# A minibinder against a bacterial CheW-like domain-containing protein

The surface that the binder covers on its target, a bacterial CheW-like domain-containing protein, is a largely hydrophobic stretch of strands, loops and helical segments, with charged residues around the rim.

Target sequence: MEINMASYVKPVVFKLGEEYYGVDINAVRGIEKEISIVPVPNSVAYIKGIINLRGEVIPVMNLKKKFNMKNDGVPGGNLIIVKVGEVSIALDVDEVNEIDDIAPENIVDMPSMIKTREVSYFDRVANVGGRLIVLIDIDYLLTQAEQEAVQSMTEELKK

Starting binder sequence: QAYEEIERLFEDFEEYLEEFERELRRAEERGDEEAIEELARELQEYIREFLRAAARVRRRNAQ

Predicted structure:
Amino acid sequence: MEINMASYVKPVVFKLGEEYYGVDINAVRGIEKEISIVPVPNSVAYIKGIINLRGEVIPVMNLKKKFNMKNDGVPGGNLIIVKVGEVSIALDVDEVNEIDDIAPENIVDMPSMIKTREVSYFDRVANVGGRLIVLIDIDYLLTQAEQEAVQSMTEELKK
Amino acid sequence: QAYEEIERLFEDFEEYLEEFERELRRAEERGDEEAIEELARELQEYIREFLRAAARVRRRNAQ
Repeated sequence: MEINMASYVKPVVFKLGEEYYGVDINAVRGIEKEISIVPVPNSVAYIKGIINLRGEVIPVMNLKKKFNMKNDGVPGGNLIIVKVGEVSIALDVDEVNEIDDIAPENIVDMPSMIKTREVSYFDRVANVGGRLIVLIDIDYLLTQAEQEAVQSMTEELKK
Repeated sequence: QAYEEIERLFEDFEEYLEEFERELRRAEERGDEEAIEELARELQEYIREFLRAAARVRRRNAQ
């Protein structure tokens, strides 16, 4: 008997280019705009910069690079702050969208066998009123090694 | 219409996943890790093409 994965899903939906993605609202610490990203030369775990959010240093992730997307869209400007394991990161996205909870009958799960592969962060696909949304399992967005590297980088920048 | 086209894409994706899962189980049964990794990469590419197709449908019908 599978765990009750068929319950309603409440995502924060965002765009990268013309593609829609979602993350579980429970992983989201907040959404910010108009915060300057300070570039970092060290490309650790797809990090492109940092922000200072009320005194906290938060690394900003290059999702387009992580998802192997062409870098020809509108620059981000919307930051979704998420917790991935023990670290907080900001996802720099092109647009944030509100949607209602997604009924389980509108969701297709990925096979669980590929869950631990490098590409398994694409967890589910939803059809919401003719909008197709890839739901990301935030816990798989960074490997354990990548999480440790991000945490170490953040600690060094704090001094 | 756009809605019907999107529903068709979603149905095609569901059918793809049924066959994909069968192939994945066969690869697992024979311990073929290279096949499993290739299948995972193929799924990611299918999902990306699927999203791009959906975006094209929306663009055509937003005008």

The binder lays two helices across target V108, M110, F122, V125 and L132. Target E18 and E19 form an acidic edge, while M113, I114 and R117 mark another border. All structures and binding outcomes here are computed predictions, with no affinity measurements behind them. Every edit is to the binder, and each trial starts from the best design so far.

Trial 1. The edits are E7->P and R25->M, both in helix 1. Binder E7 hydrogen-bonds to target N127, while R25 has no lasting partner on the target. Predicted binding is essentially unchanged, and the starting design stays. Neither new residue holds a contact, and the salt bridge from binder E37 to target R117 and the hydrogen bond from binder R58 to the target E18 backbone also go. These polar links appear to contribute little.

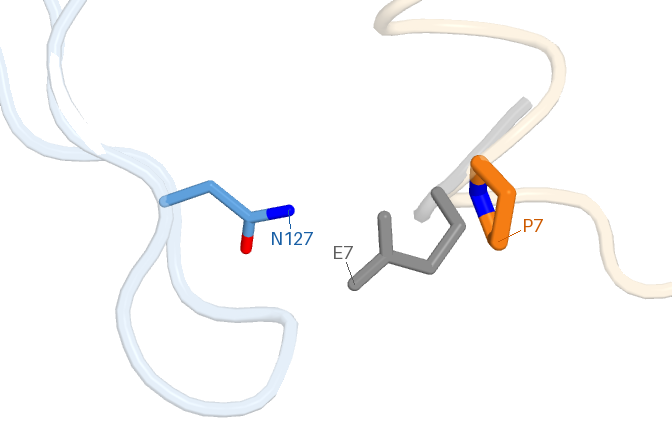
E7->P beside target N127, with the old side chain in gray, the new one in orange and the target in blue. The close-ups each come from a single predicted structure, whose polar contacts are dashed; the text counts only contacts that most of the models share.

Trial 2. E37->I replaces the helix 2 glutamate that forms a salt bridge with target R117. Predicted binding improves, and the edit is kept. The isoleucine rests against target V119, and binder I47 gains contact with target V125. Covering a nonpolar side chain is probably worth more here than a charge pair that competes with water.

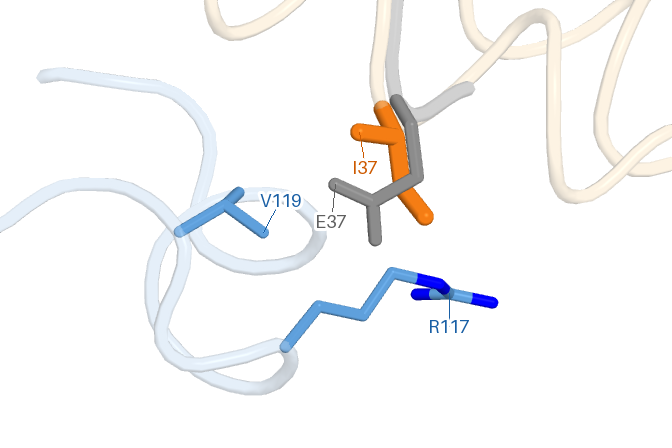
E37->I with target R117 and V119.

Trial 3. A55->K lengthens a helix 2 residue that lies against target E18. The result is reduced predicted binding, so alanine stays. The lysine still touches E18 but forms no salt bridge with it, while binder R52 loses its bridge to target E19 and binder I47 leaves target V125. The long side chain may disturb its neighbours without earning a charge pair of its own.

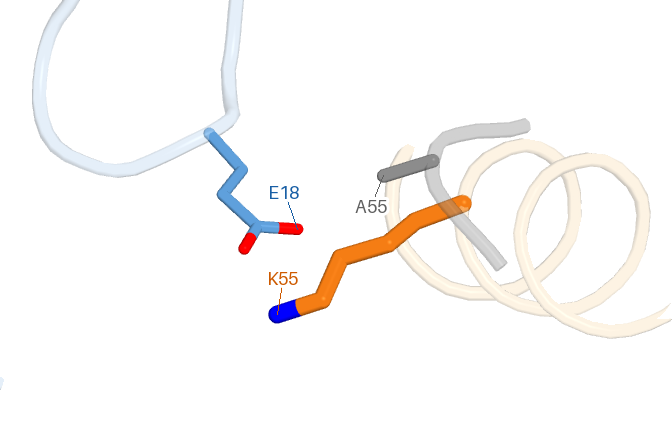
A55->K next to target E18.

Trial 4. L9->I in helix 1 is paired with R48->H in helix 2. Binder L9 makes no consistent contact, whereas R48 forms a salt bridge with target E19, hydrogen-bonds to the F67 backbone and touches F122. Predicted binding is improved, and both edits carry forward. I9 reaches target L132. H48 keeps the backbone bond, hydrogen-bonds to target E19 and nestles against E19, F67 and M69. A compact polar ring may suit this partly nonpolar site, though either edit could account for the gain.

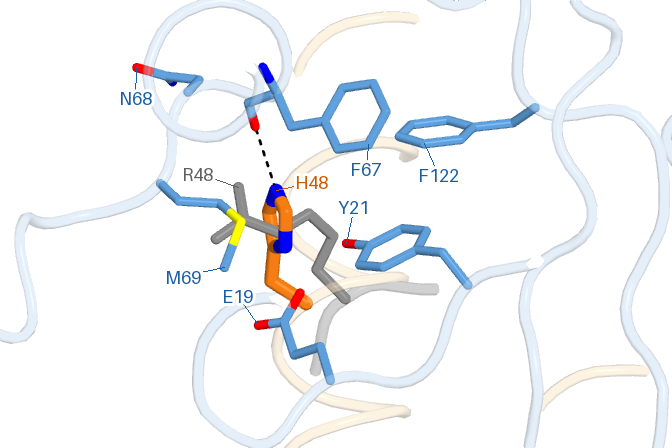
R48->H among target E19, F67, M69 and F122.

Trial 5. I6->V shortens a helix 1 side chain that touches target G130 and L132. Predicted binding holds level, and isoleucine is retained. Valine reaches the same residues, which suggests that the extra carbon is dispensable.

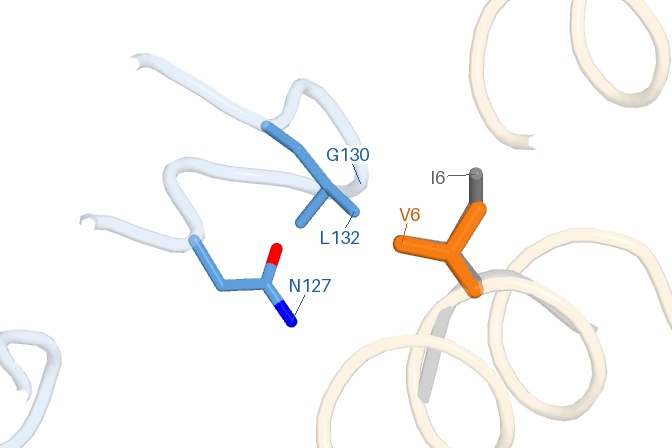
I6->V with target N127, G130 and L132.

Trial 6. Helix 1 receives F10->V and L17->Y. Binder F10 spans target V108, V125, N127 and L132, and L17 meets target M110. Little changes in predicted binding, and neither edit is kept. V10 retains only target V108 and L132, while Y17 adds target P111, M113 and a hydrogen bond to the I114 backbone. Binder I9, F20 and I47 also lose some packing. Gains around the tyrosine may offset the losses elsewhere.

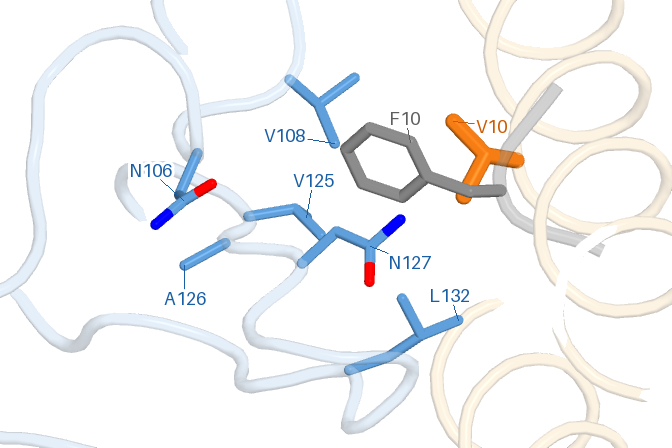
F10->V with target V108, V125, N127 and L132.

Trial 7. F50->V removes a helix 2 ring that sits against target V125 and L132. Predicted binding improves, making this the best design so far. The valine only grazes L132, so its own contacts do not explain the gain. Elsewhere, binder F10 reaches target N106 and binder L24 meets target P111 and I114, although binder I9, F20 and Q44 give up contacts. Less bulk may let the helices settle differently.

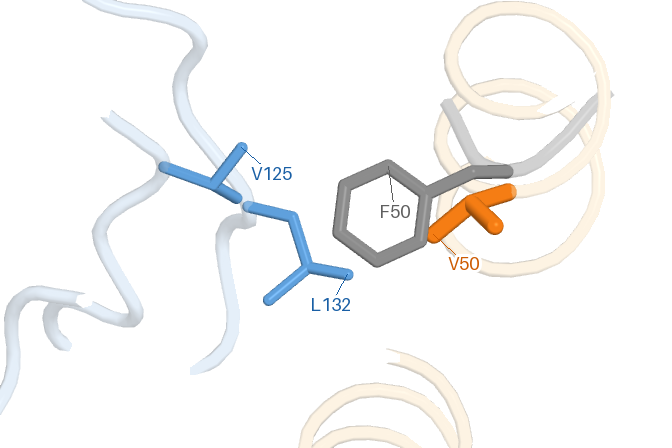
F50->V beside target V125 and L132.

Trial 8. E28->D shortens an acidic helix 1 residue in contact with target M113. Predicted binding is about the same, so glutamate stays. Aspartate keeps that contact and adds a salt bridge to target R117. As in trial 1, pairing with this arginine seems to count for little.

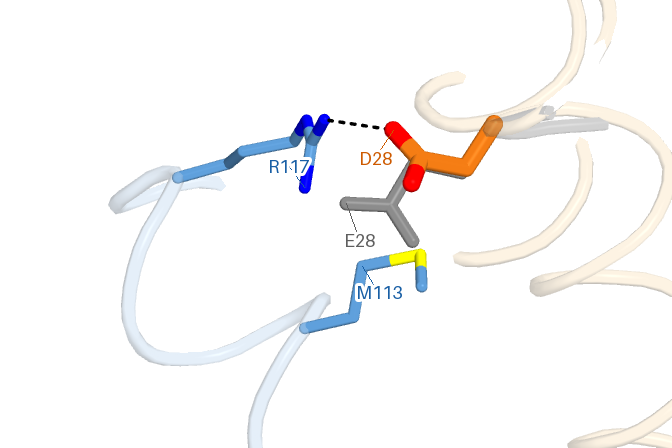
E28->D with target M113 and R117.

Trial 9. L51->K and A54->L are made together in helix 2. Binder L51 sits among target E19, Y21, L132 and V134, and A54 faces target L132. Predicted binding is sharply reduced, and both edits are dropped. The variant cannot be placed reliably on the target, so its contacts are unknown. Burying a charge at 51, crowding at 54, or both could be responsible.

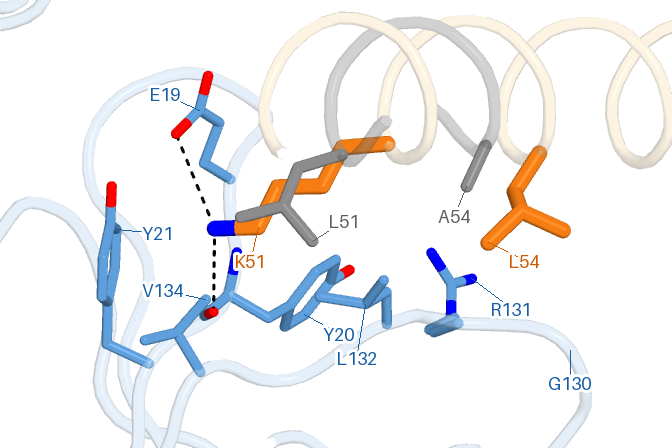
L51->K and A54->L with target E19, Y21, L132 and V134.

Trial 10. E7->S changes a residue that by now only brushes target N127. The edit leaves predicted binding effectively unchanged and is not adopted. Serine makes the same marginal contact, consistent with a tolerant position.

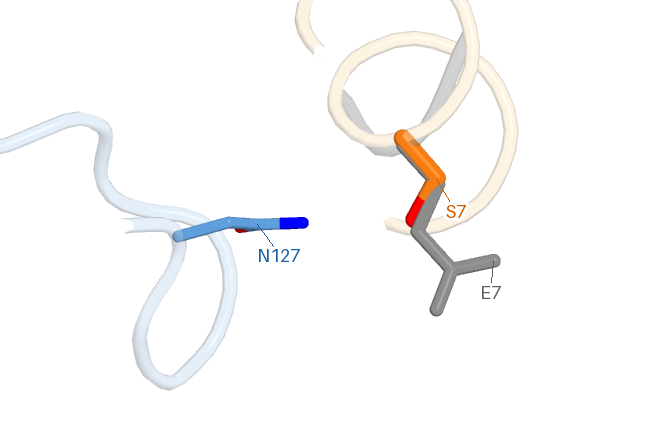
E7->S near target N127.

Trial 11. L51->N puts an amide in place of the leucine lodged against target E19, Y21, L132 and V134. Predicted binding is reduced, and leucine stays. Asparagine hydrogen-bonds to the target Y20 backbone but loses Y21 and L132, and binder I6 and F10 also come away from target L132. The new polar bond apparently cannot replace hydrophobic packing, a reading that also fits trial 9.

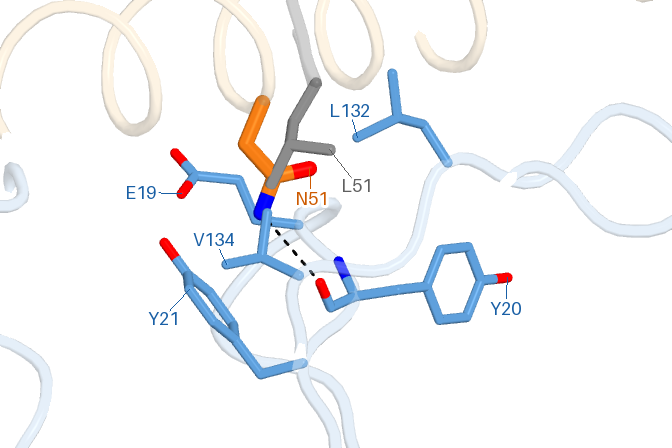
L51->N among target E19, Y20, Y21, L132 and V134.

Trial 12. R52->K exchanges the helix 2 arginine that forms a salt bridge with target E19. No real shift in predicted binding follows, and arginine remains. Lysine scarcely reaches E19, so this bridge is probably not essential.

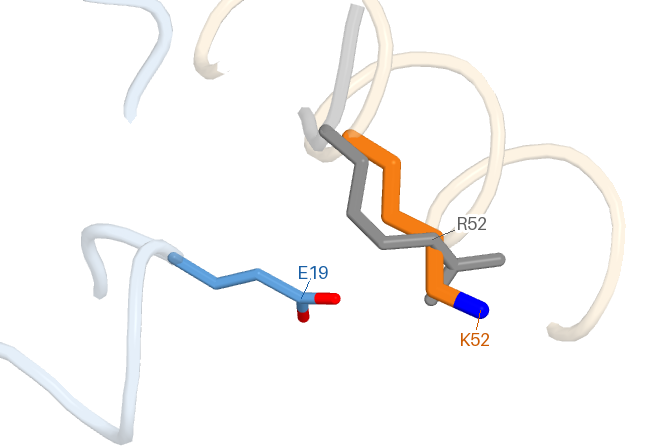
R52->K beside target E19.

Trial 13. R25->Y alters a helix 1 residue in glancing contact with target M113. Predicted binding stays about where it was, and the edit is set aside. Tyrosine is just as peripheral, although binder I36 gains contact with M113. Position 25 likely lies too far out to matter much.

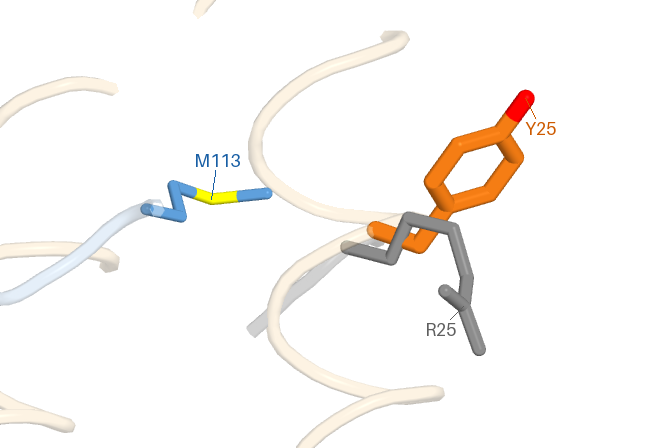
R25->Y near target M113.

Trial 14. The edits are A40->Y and Q44->I in helix 2, where A40 touches target I114 and Q44 touches target F122. A large reduction in predicted binding follows, and neither is kept. No dependable bound arrangement emerges from which to read contacts. A tyrosine may not fit the space that alanine occupies, but losing the glutamine could also contribute.

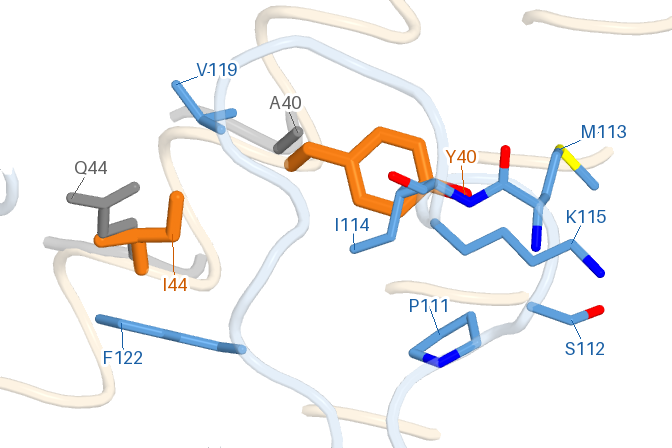
A40->Y and Q44->I, laid onto the earlier design's pose, with target I114, V119, F122 and nearby residues.

Trial 15. E7->S is combined with F20->L in helix 1. Binder E7 skims target N127, and F20 leans on target P111. Predicted binding is improved, and both edits are kept. S7 now hydrogen-bonds to N127, and L20 holds the P111 contact. Binder I9, F13 and I36 gain contacts with target L132, V108 and M113, respectively. Since E7->S alone makes no clear difference in trial 10, the gain probably comes from the smaller residue at 20 or from the combination.

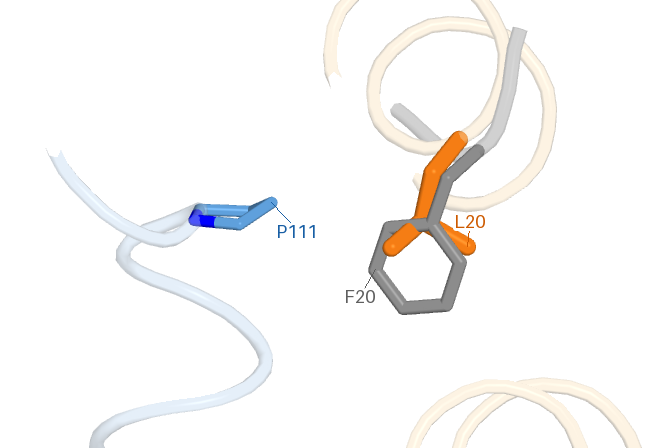
F20->L against target P111.

Trial 16. Y3->L and E23->R change helix 1 residues that have no persistent target contact. Predicted binding is much the same, and neither edit carries forward. L3 only brushes target G129 and G130, and R23 finds no regular partner, so both positions seem peripheral.

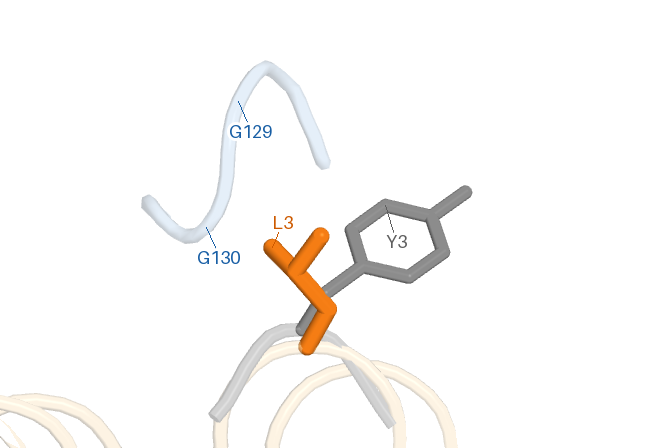
Y3->L near target G129 and G130.

The best design overall comes from trial 15 and carries E7->S, L9->I, F20->L, E37->I, R48->H and F50->V. Its predicted binding is greatly improved over the start, and its interface is modelled with confidence.

Final binder sequence: QAYEEISRIFEDFEEYLEELERELRRAEERGDEEAIIELARELQEYIHEVLRAAARVRRRNAQ

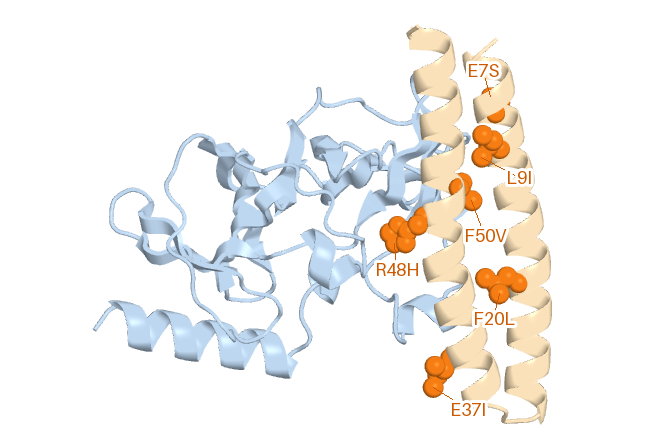
The final complex, with the target in pale blue, the binder in pale orange and the side chains that differ from the start as orange spheres.

For this target, the predictions favor a continuous hydrophobic face with carefully sized side chains. Binder I6, I9, F10, F13 and L17 cover the patch formed by target V108, M110, V125 and L132. Binder L20, L24, I36, A40, L43 and I47 extend that cover over target M110, P111, M113, I114 and F122. The clearest preference is for a nonpolar residue such as leucine at binder position 51, against target Y21, L132 and V134. Larger is not always better: valine is favored over phenylalanine at 50, as is leucine at 20 when paired with S7.

At the rim, the predictions favor isoleucine over glutamate at binder position 37 and, together with I9, a hydrogen-bonding histidine at 48 facing target E19 and the F67 backbone. Individual salt bridges appear to add little. The binder changes to avoid are a polar residue at 51, lysine at 55, and the pairs L51->K with A54->L and A40->Y with Q44->I, each of which enlarges an alanine that faces the target.